Nanobody mutations against a Succinimonas Hpt domain-containing protein

Target, the Hpt domain-containing protein from Succinimonas (possibly one domain of it): MNNIDNINKKYIDETVGITGAEPFTAALGLFRTQVSEYIASCRTYFRKGEYEEAGRELHKIKGAASSIGLSRLAVKAKEMELSLLEKRENYPFDPEIAAFNELVVQDEATLGQYLKSFPE

Starting nanobody, numbered sequentially rather than by an antibody scheme: QVKLQESGGGLVQPGESLTLSCAVSVRLDDVVVAGWYRQAPGKQREMVASITIGGGPKYLDSVKGRFTVSRDNTKNTVKLQMNSLKPEDTAIYYCNALVFHDGDSGHYWGQGTQVTVSS

Predicted complex (target, then binder):
Amino acid sequence: MNNIDNINKKYIDETVGITGAEPFTAALGLFRTQVSEYIASCRTYFRKGEYEEAGRELHKIKGAASSIGLSRLAVKAKEMELSLLEKRENYPFDPEIAAFNELVVQDEATLGQYLKSFPE
Amino acid sequence: QVKLQESGGGLVQPGESLTLSCAVSVRLDDVVVAGWYRQAPGKQREMVASITIGGGPKYLDSVKGRFTVSRDNTKNTVKLQMNSLKPEDTAIYYCNALVFHDGDSGHYWGQGTQVTVSS
Repeated sequence: MNNIDNINKKYIDETVGITGAEPFTAALGLFRTQVSEYIASCRTYFRKGEYEEAGRELHKIKGAASSIGLSRLAVKAKEMELSLLEKRENYPFDPEIAAFNELVVQDEATLGQYLKSFPE
Repeated sequence: QVKLQESGGGLVQPGESLTLSCAVSVRLDDVVVAGWYRQAPGKQREMVASITIGGGPKYLDSVKGRFTVSRDNTKNTVKLQMNSLKPEDTAIYYCNALVFHDGDSGHYWGQGTQVTVSS
């Protein structure tokens, strides 16, 4: 489901006006791989009971998402970070990650479609 | 935090060459896209050249064939080779990078380096 309100349109428009869309398109192409690596690290720390370290991995996801205008993902990653740090061993890790990955698929599609609206 | 520092600007004659370098404070493996932008007095900033982590350089039409952008992973720099310089190339040249790096992801700009091609 493509929903333009799930991305930071103003930030993207302003930045594209300076850099063109190519940097966003290139970064989007690498985003899922980078997020998967952060999630793998987060899972490892979580299983070891290293909750501050696990939270920092979610913080990295927030930063990467924000940098390319994936604002819903950035908000969700922040919420997950705070919840993990609060709940610690009781954080429902696998359901939360599964839900997050569904949003990643949706919002990558929305941003990818939006970026096609800019001139080459 | 990520820092970009340009060097290599200067005053040259038409037809001469310059090489601009952009030193990056994080590994280039973390720089997803880098580019060179320029701004002449009274004009808008414009993209001159860009290059992704996987290669694939792109150029402003007026510099194609004269300018070459490259990534030097050994020196941790992004370079712009500028050949056959013209007075119209006179501007402040800025390095830009989009970085995925721990808590420092984002767009970063250098402070610029002046290129002046005498008329």

All structures and binding effects here are computed, not measured.

1. Q: Is binding preserved with tyrosine in place of the binder's Val33? A: Preserved and greatly improved, by prediction, so this variant becomes the incumbent. In CDR1, valine rests against target Pro23, while tyrosine also reaches target Glu22, probably because its ring covers more of the helix. Binder Leu98, Phe100 and His107 gain contacts with target Ile68, Phe31 and Thr19, respectively.

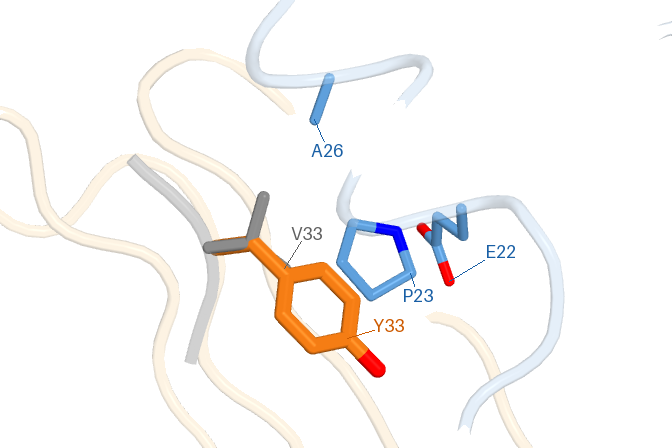
Tyrosine (orange) in place of binder Val33 (gray), with target Glu22, Pro23 and Ala26 (blue). Dashes in these pictures mark polar contacts in a single prediction; a bond that most other predictions lack is treated as absent in the text.

2. Q: How would binding shift if the binder took on asparagine in place of Phe100? A: It is predicted to weaken sharply. The CDR3 phenylalanine lies against target Ala27, Leu30, Phe31, Gln34 and Ala64. Asparagine hydrogen-bonds to target Tyr38 and the Ala64 backbone but packs only against Ala64, apparently a poor trade on this mostly nonpolar patch.

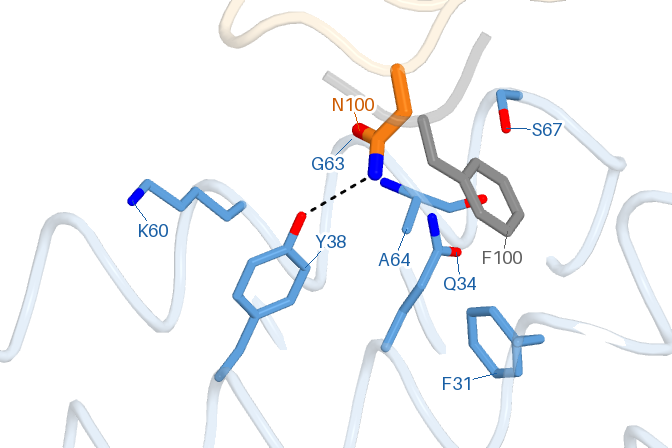
Asparagine in place of binder Phe100, with target Phe31, Gln34, Tyr38 and Ala64.

3. Q: I only have budget for variants that improve binding. Does leucine in place of binder Phe100 qualify? A: It doesn't; predicted binding falls steeply. Leucine keeps target Ala27 and Ala64 and hydrogen-bonds through its backbone to Gln34, but loses Leu30 and Phe31. Hydrophobicity alone seems insufficient without the ring's reach.

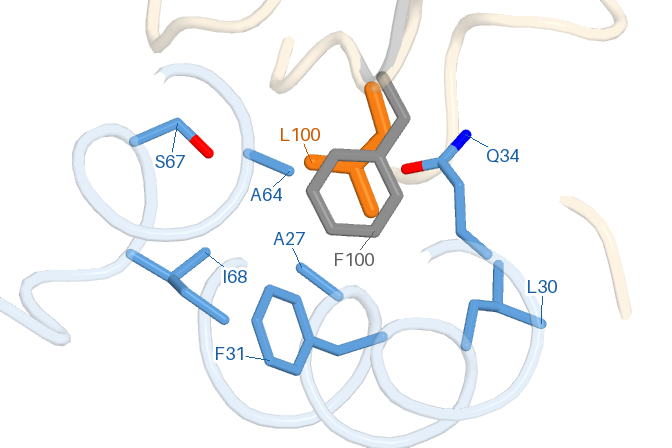
Leucine in place of binder Phe100, with target Ala27, Leu30, Phe31, Gln34 and Ala64.

4. Q: Is it true, as my colleague thinks, that threonine in place of binder Val32 weakens binding? A: Yes, modelled binding is much poorer than the incumbent's. This CDR1 valine touches target Ala27 and Leu30, whereas threonine keeps only Leu30, and binder Leu98 loses target Ile68. The shapes are similar, so the hydroxyl probably suits these nonpolar neighbors poorly.

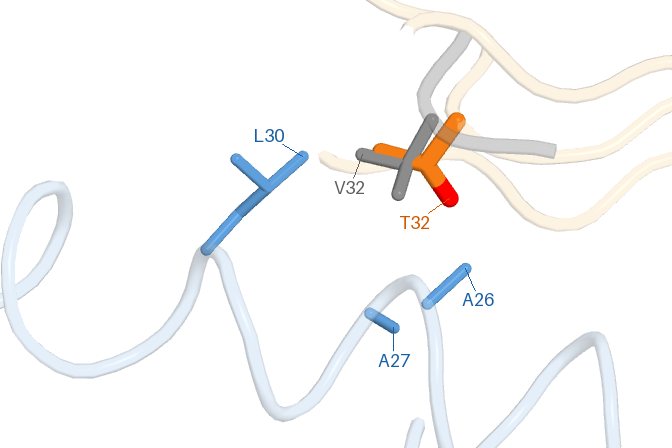
Threonine in place of binder Val32, with target Ala26, Ala27 and Leu30.

5. Q: Is binding preserved with threonine in place of binder Gly106? A: No, it is predicted to be greatly reduced. The CDR3 glycine only grazes target Ser67, and the variant cannot be placed reliably on the target. Contacts therefore offer no explanation, though the loop may need glycine's small size or flexibility.

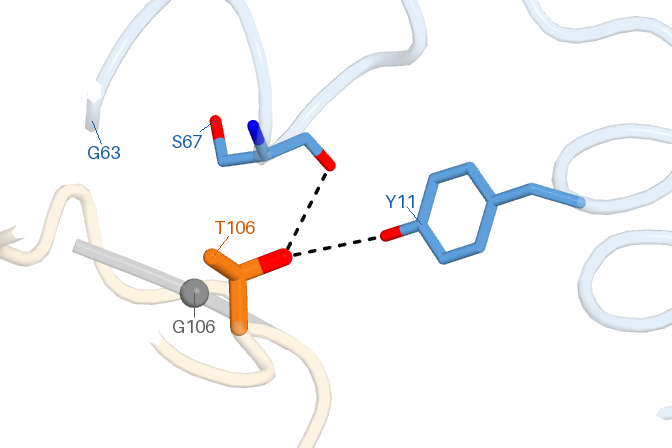
Threonine in place of binder Gly106, with target Tyr11, Gly63 and Ser67.

6. Q: How would binding shift with proline in place of binder Ser50? A: It is expected to weaken a great deal. The CDR2 serine hydrogen-bonds to target Glu22, which proline merely brushes. Binder Lys58 also loses its packing and salt bridge with that glutamate, suggesting that the serine hydroxyl supports a small polar network.

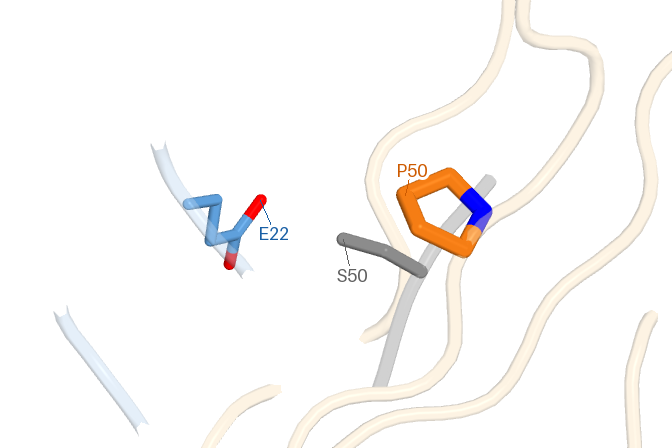
Proline in place of binder Ser50, with target Glu22.

7. Q: My budget covers only improvements. Does methionine in place of binder Leu98 qualify? A: It doesn't; computed binding is about flat, and leucine stays. This CDR3 leucine contacts target Pro23, Ala27 and Ile68. Methionine exchanges Ala27 for target Phe24 and Ser67, so either hydrophobic side chain appears to serve.

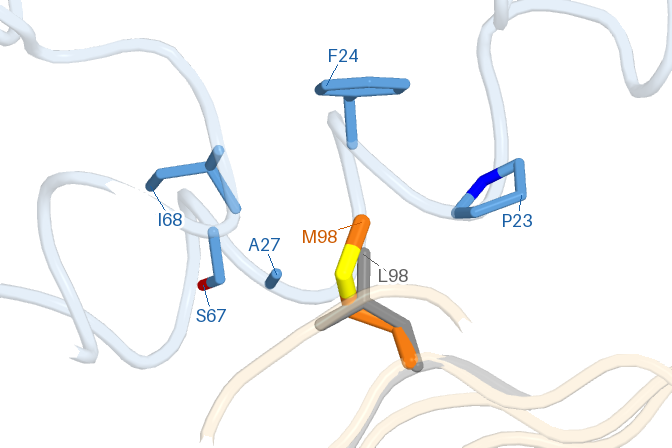
Methionine in place of binder Leu98, with target Pro23, Phe24, Ala27, Ser67 and Ile68.

8. Q: My colleague thinks isoleucine in place of binder Tyr33 gives poorer binding than the incumbent. Is that so? A: Yes, far poorer by prediction. Tyrosine covers target Glu22 and Pro23, while the isoleucine variant has no dependable modelled arrangement. A branched aliphatic side chain, like the original valine, seems a poor substitute for the ring.

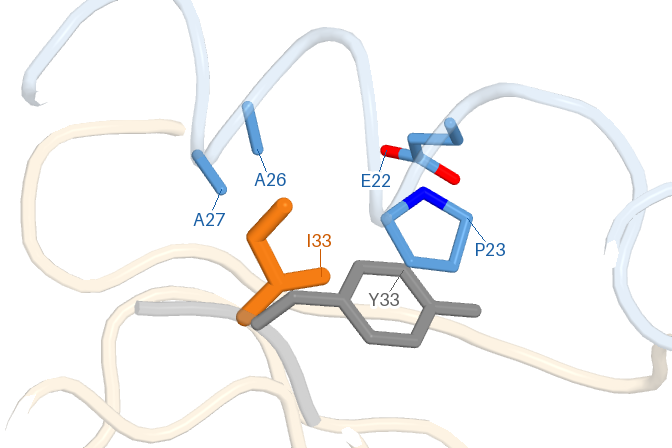
Isoleucine in place of binder Tyr33, overlaid on the earlier design's pose, with target Glu22, Pro23, Ala26 and Ala27.

9. Q: Is binding preserved with glutamate in place of binder Tyr33? A: No, predicted binding drops sharply. No trustworthy placement emerges, so the new contacts are unknown. Removing the ring from target Pro23 and bringing a negative charge near target Glu22 could both contribute.

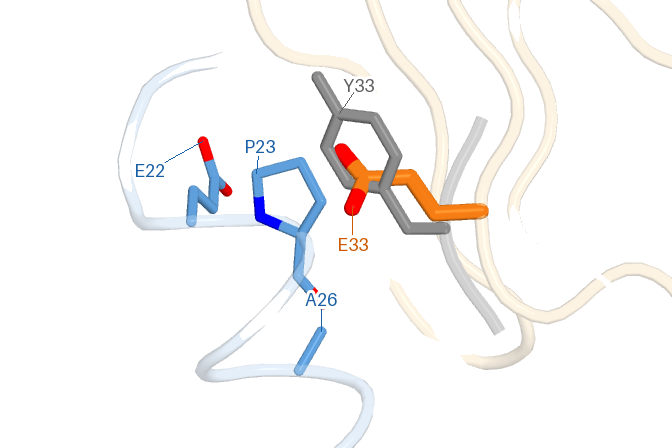
Glutamate in place of binder Tyr33, with target Glu22, Pro23 and Ala26.

10. Q: How would binding shift if the binder took on asparagine in place of Ser105? A: It is computed to weaken greatly. The CDR3 serine sits against target Gly63; asparagine instead hydrogen-bonds to target Gln34 and touches Ala64. Binder Thr52, Leu98 and Phe100 lose target Ala26, Ile68 and Ala64, respectively, so the larger side chain may unsettle the existing packing.

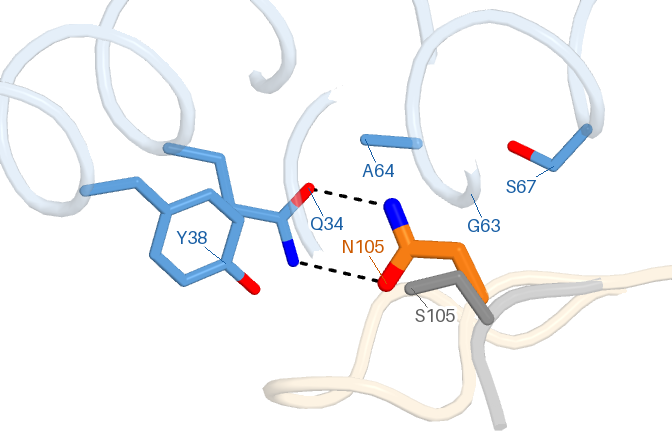
Asparagine in place of binder Ser105, with target Gln34, Gly63 and Ala64.

11. Q: I can pay only for stronger binders. Does serine in place of binder Gly106 qualify? A: It doesn't; predicted binding goes far down. Glycine skims target Ser67, and with serine, as with threonine, the binder's position is uncertain. Even a small side chain may crowd the loop or restrict its backbone.

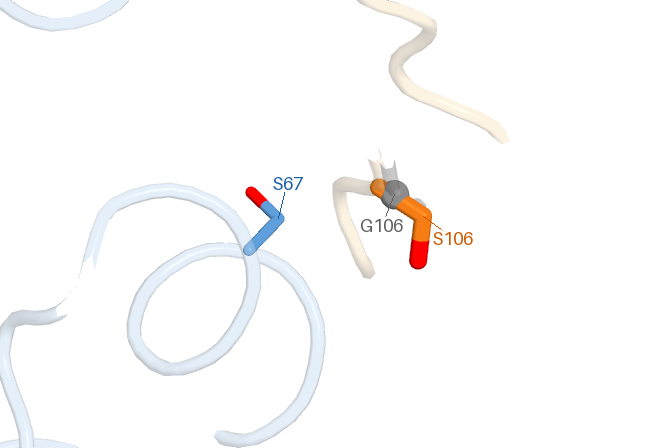
Serine in place of binder Gly106, overlaid on the earlier design's pose, with target Ser67.

12. Q: Does tryptophan in place of binder Tyr33 weaken binding, as my colleague believes? A: Yes, modelled binding is weaker. Tryptophan keeps target Glu22 and Pro23 and adds Ala26, while binder Met47 and His107 gain contacts. However, binder Val32 loses target Ala27 and Leu30, and binder Thr52 loses target Ala26. The bulkier ring seems to fit at its neighbors' expense.

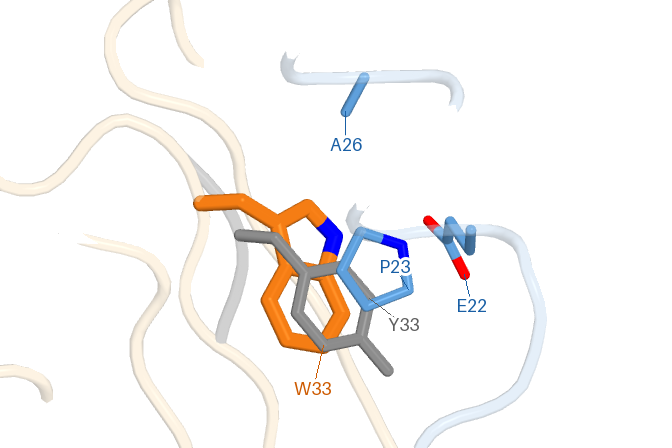
Tryptophan in place of binder Tyr33, with target Glu22, Pro23 and Ala26.

13. Q: Is binding preserved with phenylalanine in place of binder Ser105? A: No, it is predicted to be reduced. The position trades target Gly63 for Phe24, Ala27, Ser67 and Ile68, and its backbone hydrogen-bonds to Ser67. The binder shifts, moving its Val32 off target Leu30 and its Tyr33 off target Glu22. Both find other contacts, which apparently do not repay the displacement.

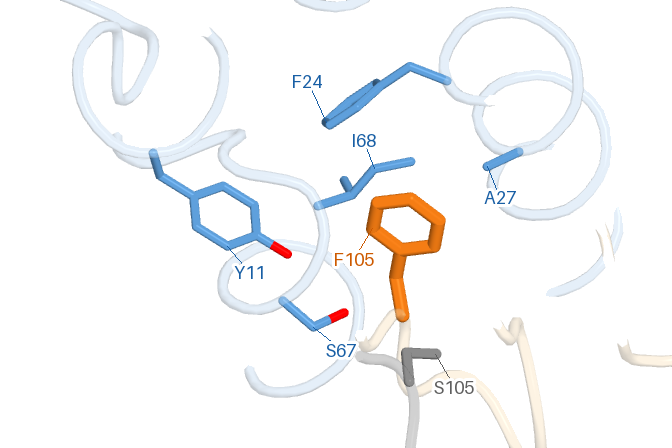
Phenylalanine in place of binder Ser105, with the old binder overlaid on the new pose beside target Phe24, Ala27, Ser67 and Ile68.

14. Q: How would binding shift with phenylalanine in place of binder Gly103? A: It is predicted to strengthen, and this mutation joins Tyr33 in the incumbent. The CDR3 glycine hardly reaches target Lys60, whereas phenylalanine lies against target Arg56, His59 and Lys60. Though polar, these residues offer long carbon chains and a ring, which plausibly suit a hydrophobic partner.

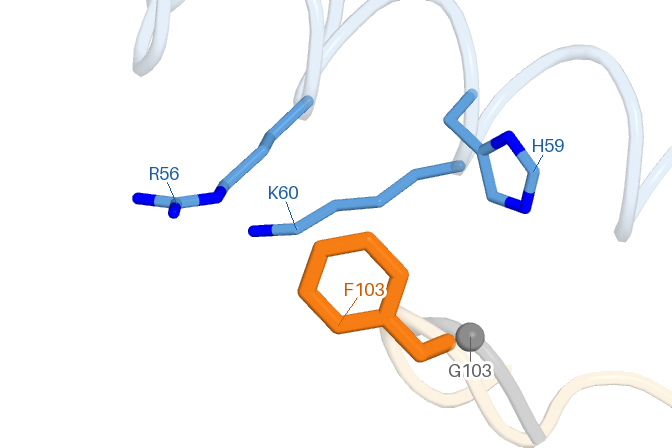
Phenylalanine in place of binder Gly103, with target Arg56, His59 and Lys60.

15. Q: Only improvements fit my budget. Does asparagine in place of Phe100 qualify in the new incumbent? A: It doesn't; computed binding falls steeply, as in round 2. Phenylalanine here spans target Ala27, Leu30, Phe31, Gln34, Ala64 and Ile68. Asparagine retains only Gln34, and its hydrogen bond there seems unable to replace broad nonpolar packing.

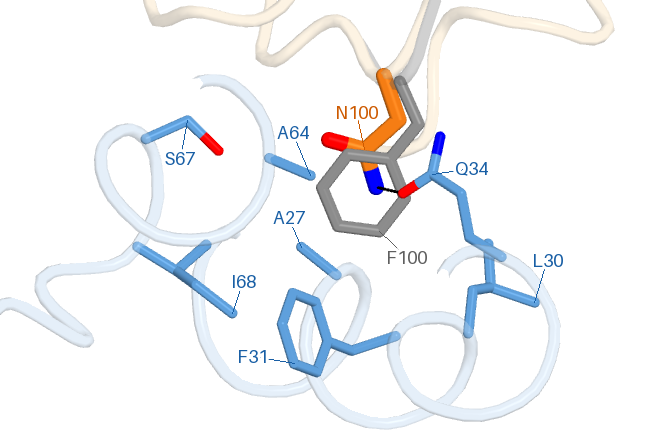
Asparagine in place of binder Phe100, with target Ala27, Leu30, Phe31, Gln34, Ala64 and Ile68.

16. Q: My colleague expects poorer binding with valine in place of binder Ser50. Do you agree? A: Yes, predicted binding is much poorer. The hydrogen bond to target Glu22 disappears, and valine makes no consistent contact with the target. Together with the proline result, this suggests that the hydroxyl matters.

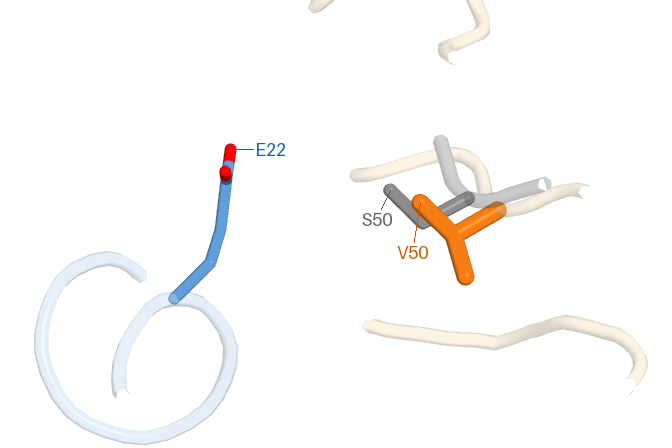
Valine in place of binder Ser50, with target Glu22.

17. Q: Is binding preserved with leucine in place of binder Phe103? A: Yes, essentially preserved by prediction, and the incumbent keeps phenylalanine. Leucine retains target His59 but loses Arg56 and Lys60, so covering the histidine may supply much of the benefit at this position.

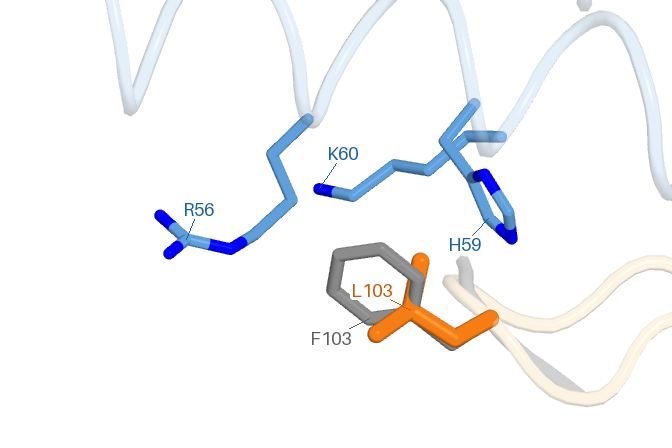
Leucine in place of binder Phe103, with target Arg56, His59 and Lys60.

The best design overall carries tyrosine in place of Val33 and phenylalanine in place of Gly103. It is predicted to bind far better than the starting nanobody, and its interface is modelled with confidence.

Final sequence: QVKLQESGGGLVQPGESLTLSCAVSVRLDDVVYAGWYRQAPGKQREMVASITIGGGPKYLDSVKGRFTVSRDNTKNTVKLQMNSLKPEDTAIYYCNALVFHDFDSGHYWGQGTQVTVSS

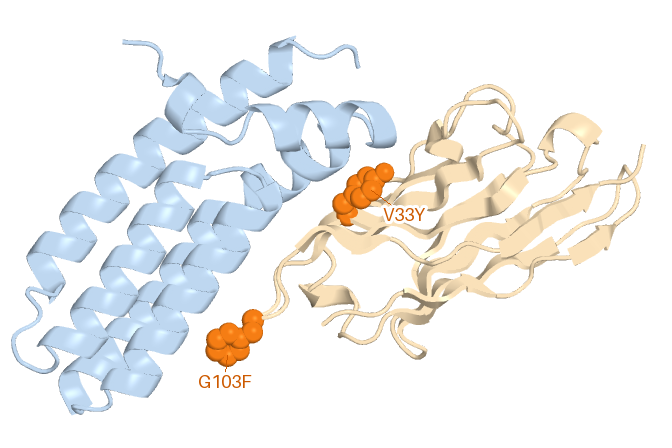
The final complex, with the target pale blue, the binder pale orange, and binder Tyr33 and Phe103 as orange spheres.

Against this target, the predictions favor a hydrophobic center: binder Phe100 on the patch around target Ala27, Leu30, Phe31 and Ala64, supported by valine at binder position 32 and leucine or methionine at 98. They favor tyrosine at binder position 33, over target Glu22 and Pro23, and phenylalanine or leucine at binder position 103, against target His59. Binder Ser50 supplies a hydrogen bond to target Glu22 that appears worth keeping. Binder Lys58 and Asp102 form modelled salt bridges with target Glu22 and Lys60, respectively, though no round tests them directly.

The predictions disfavor, in the binder, threonine at 32, asparagine or leucine at 100, and aliphatic, acidic or bulkier replacements for Tyr33. They also count against removing the Ser50 hydroxyl, enlarging Ser105 or adding a side chain at Gly106. New contacts seem to help when they leave the existing packing in place.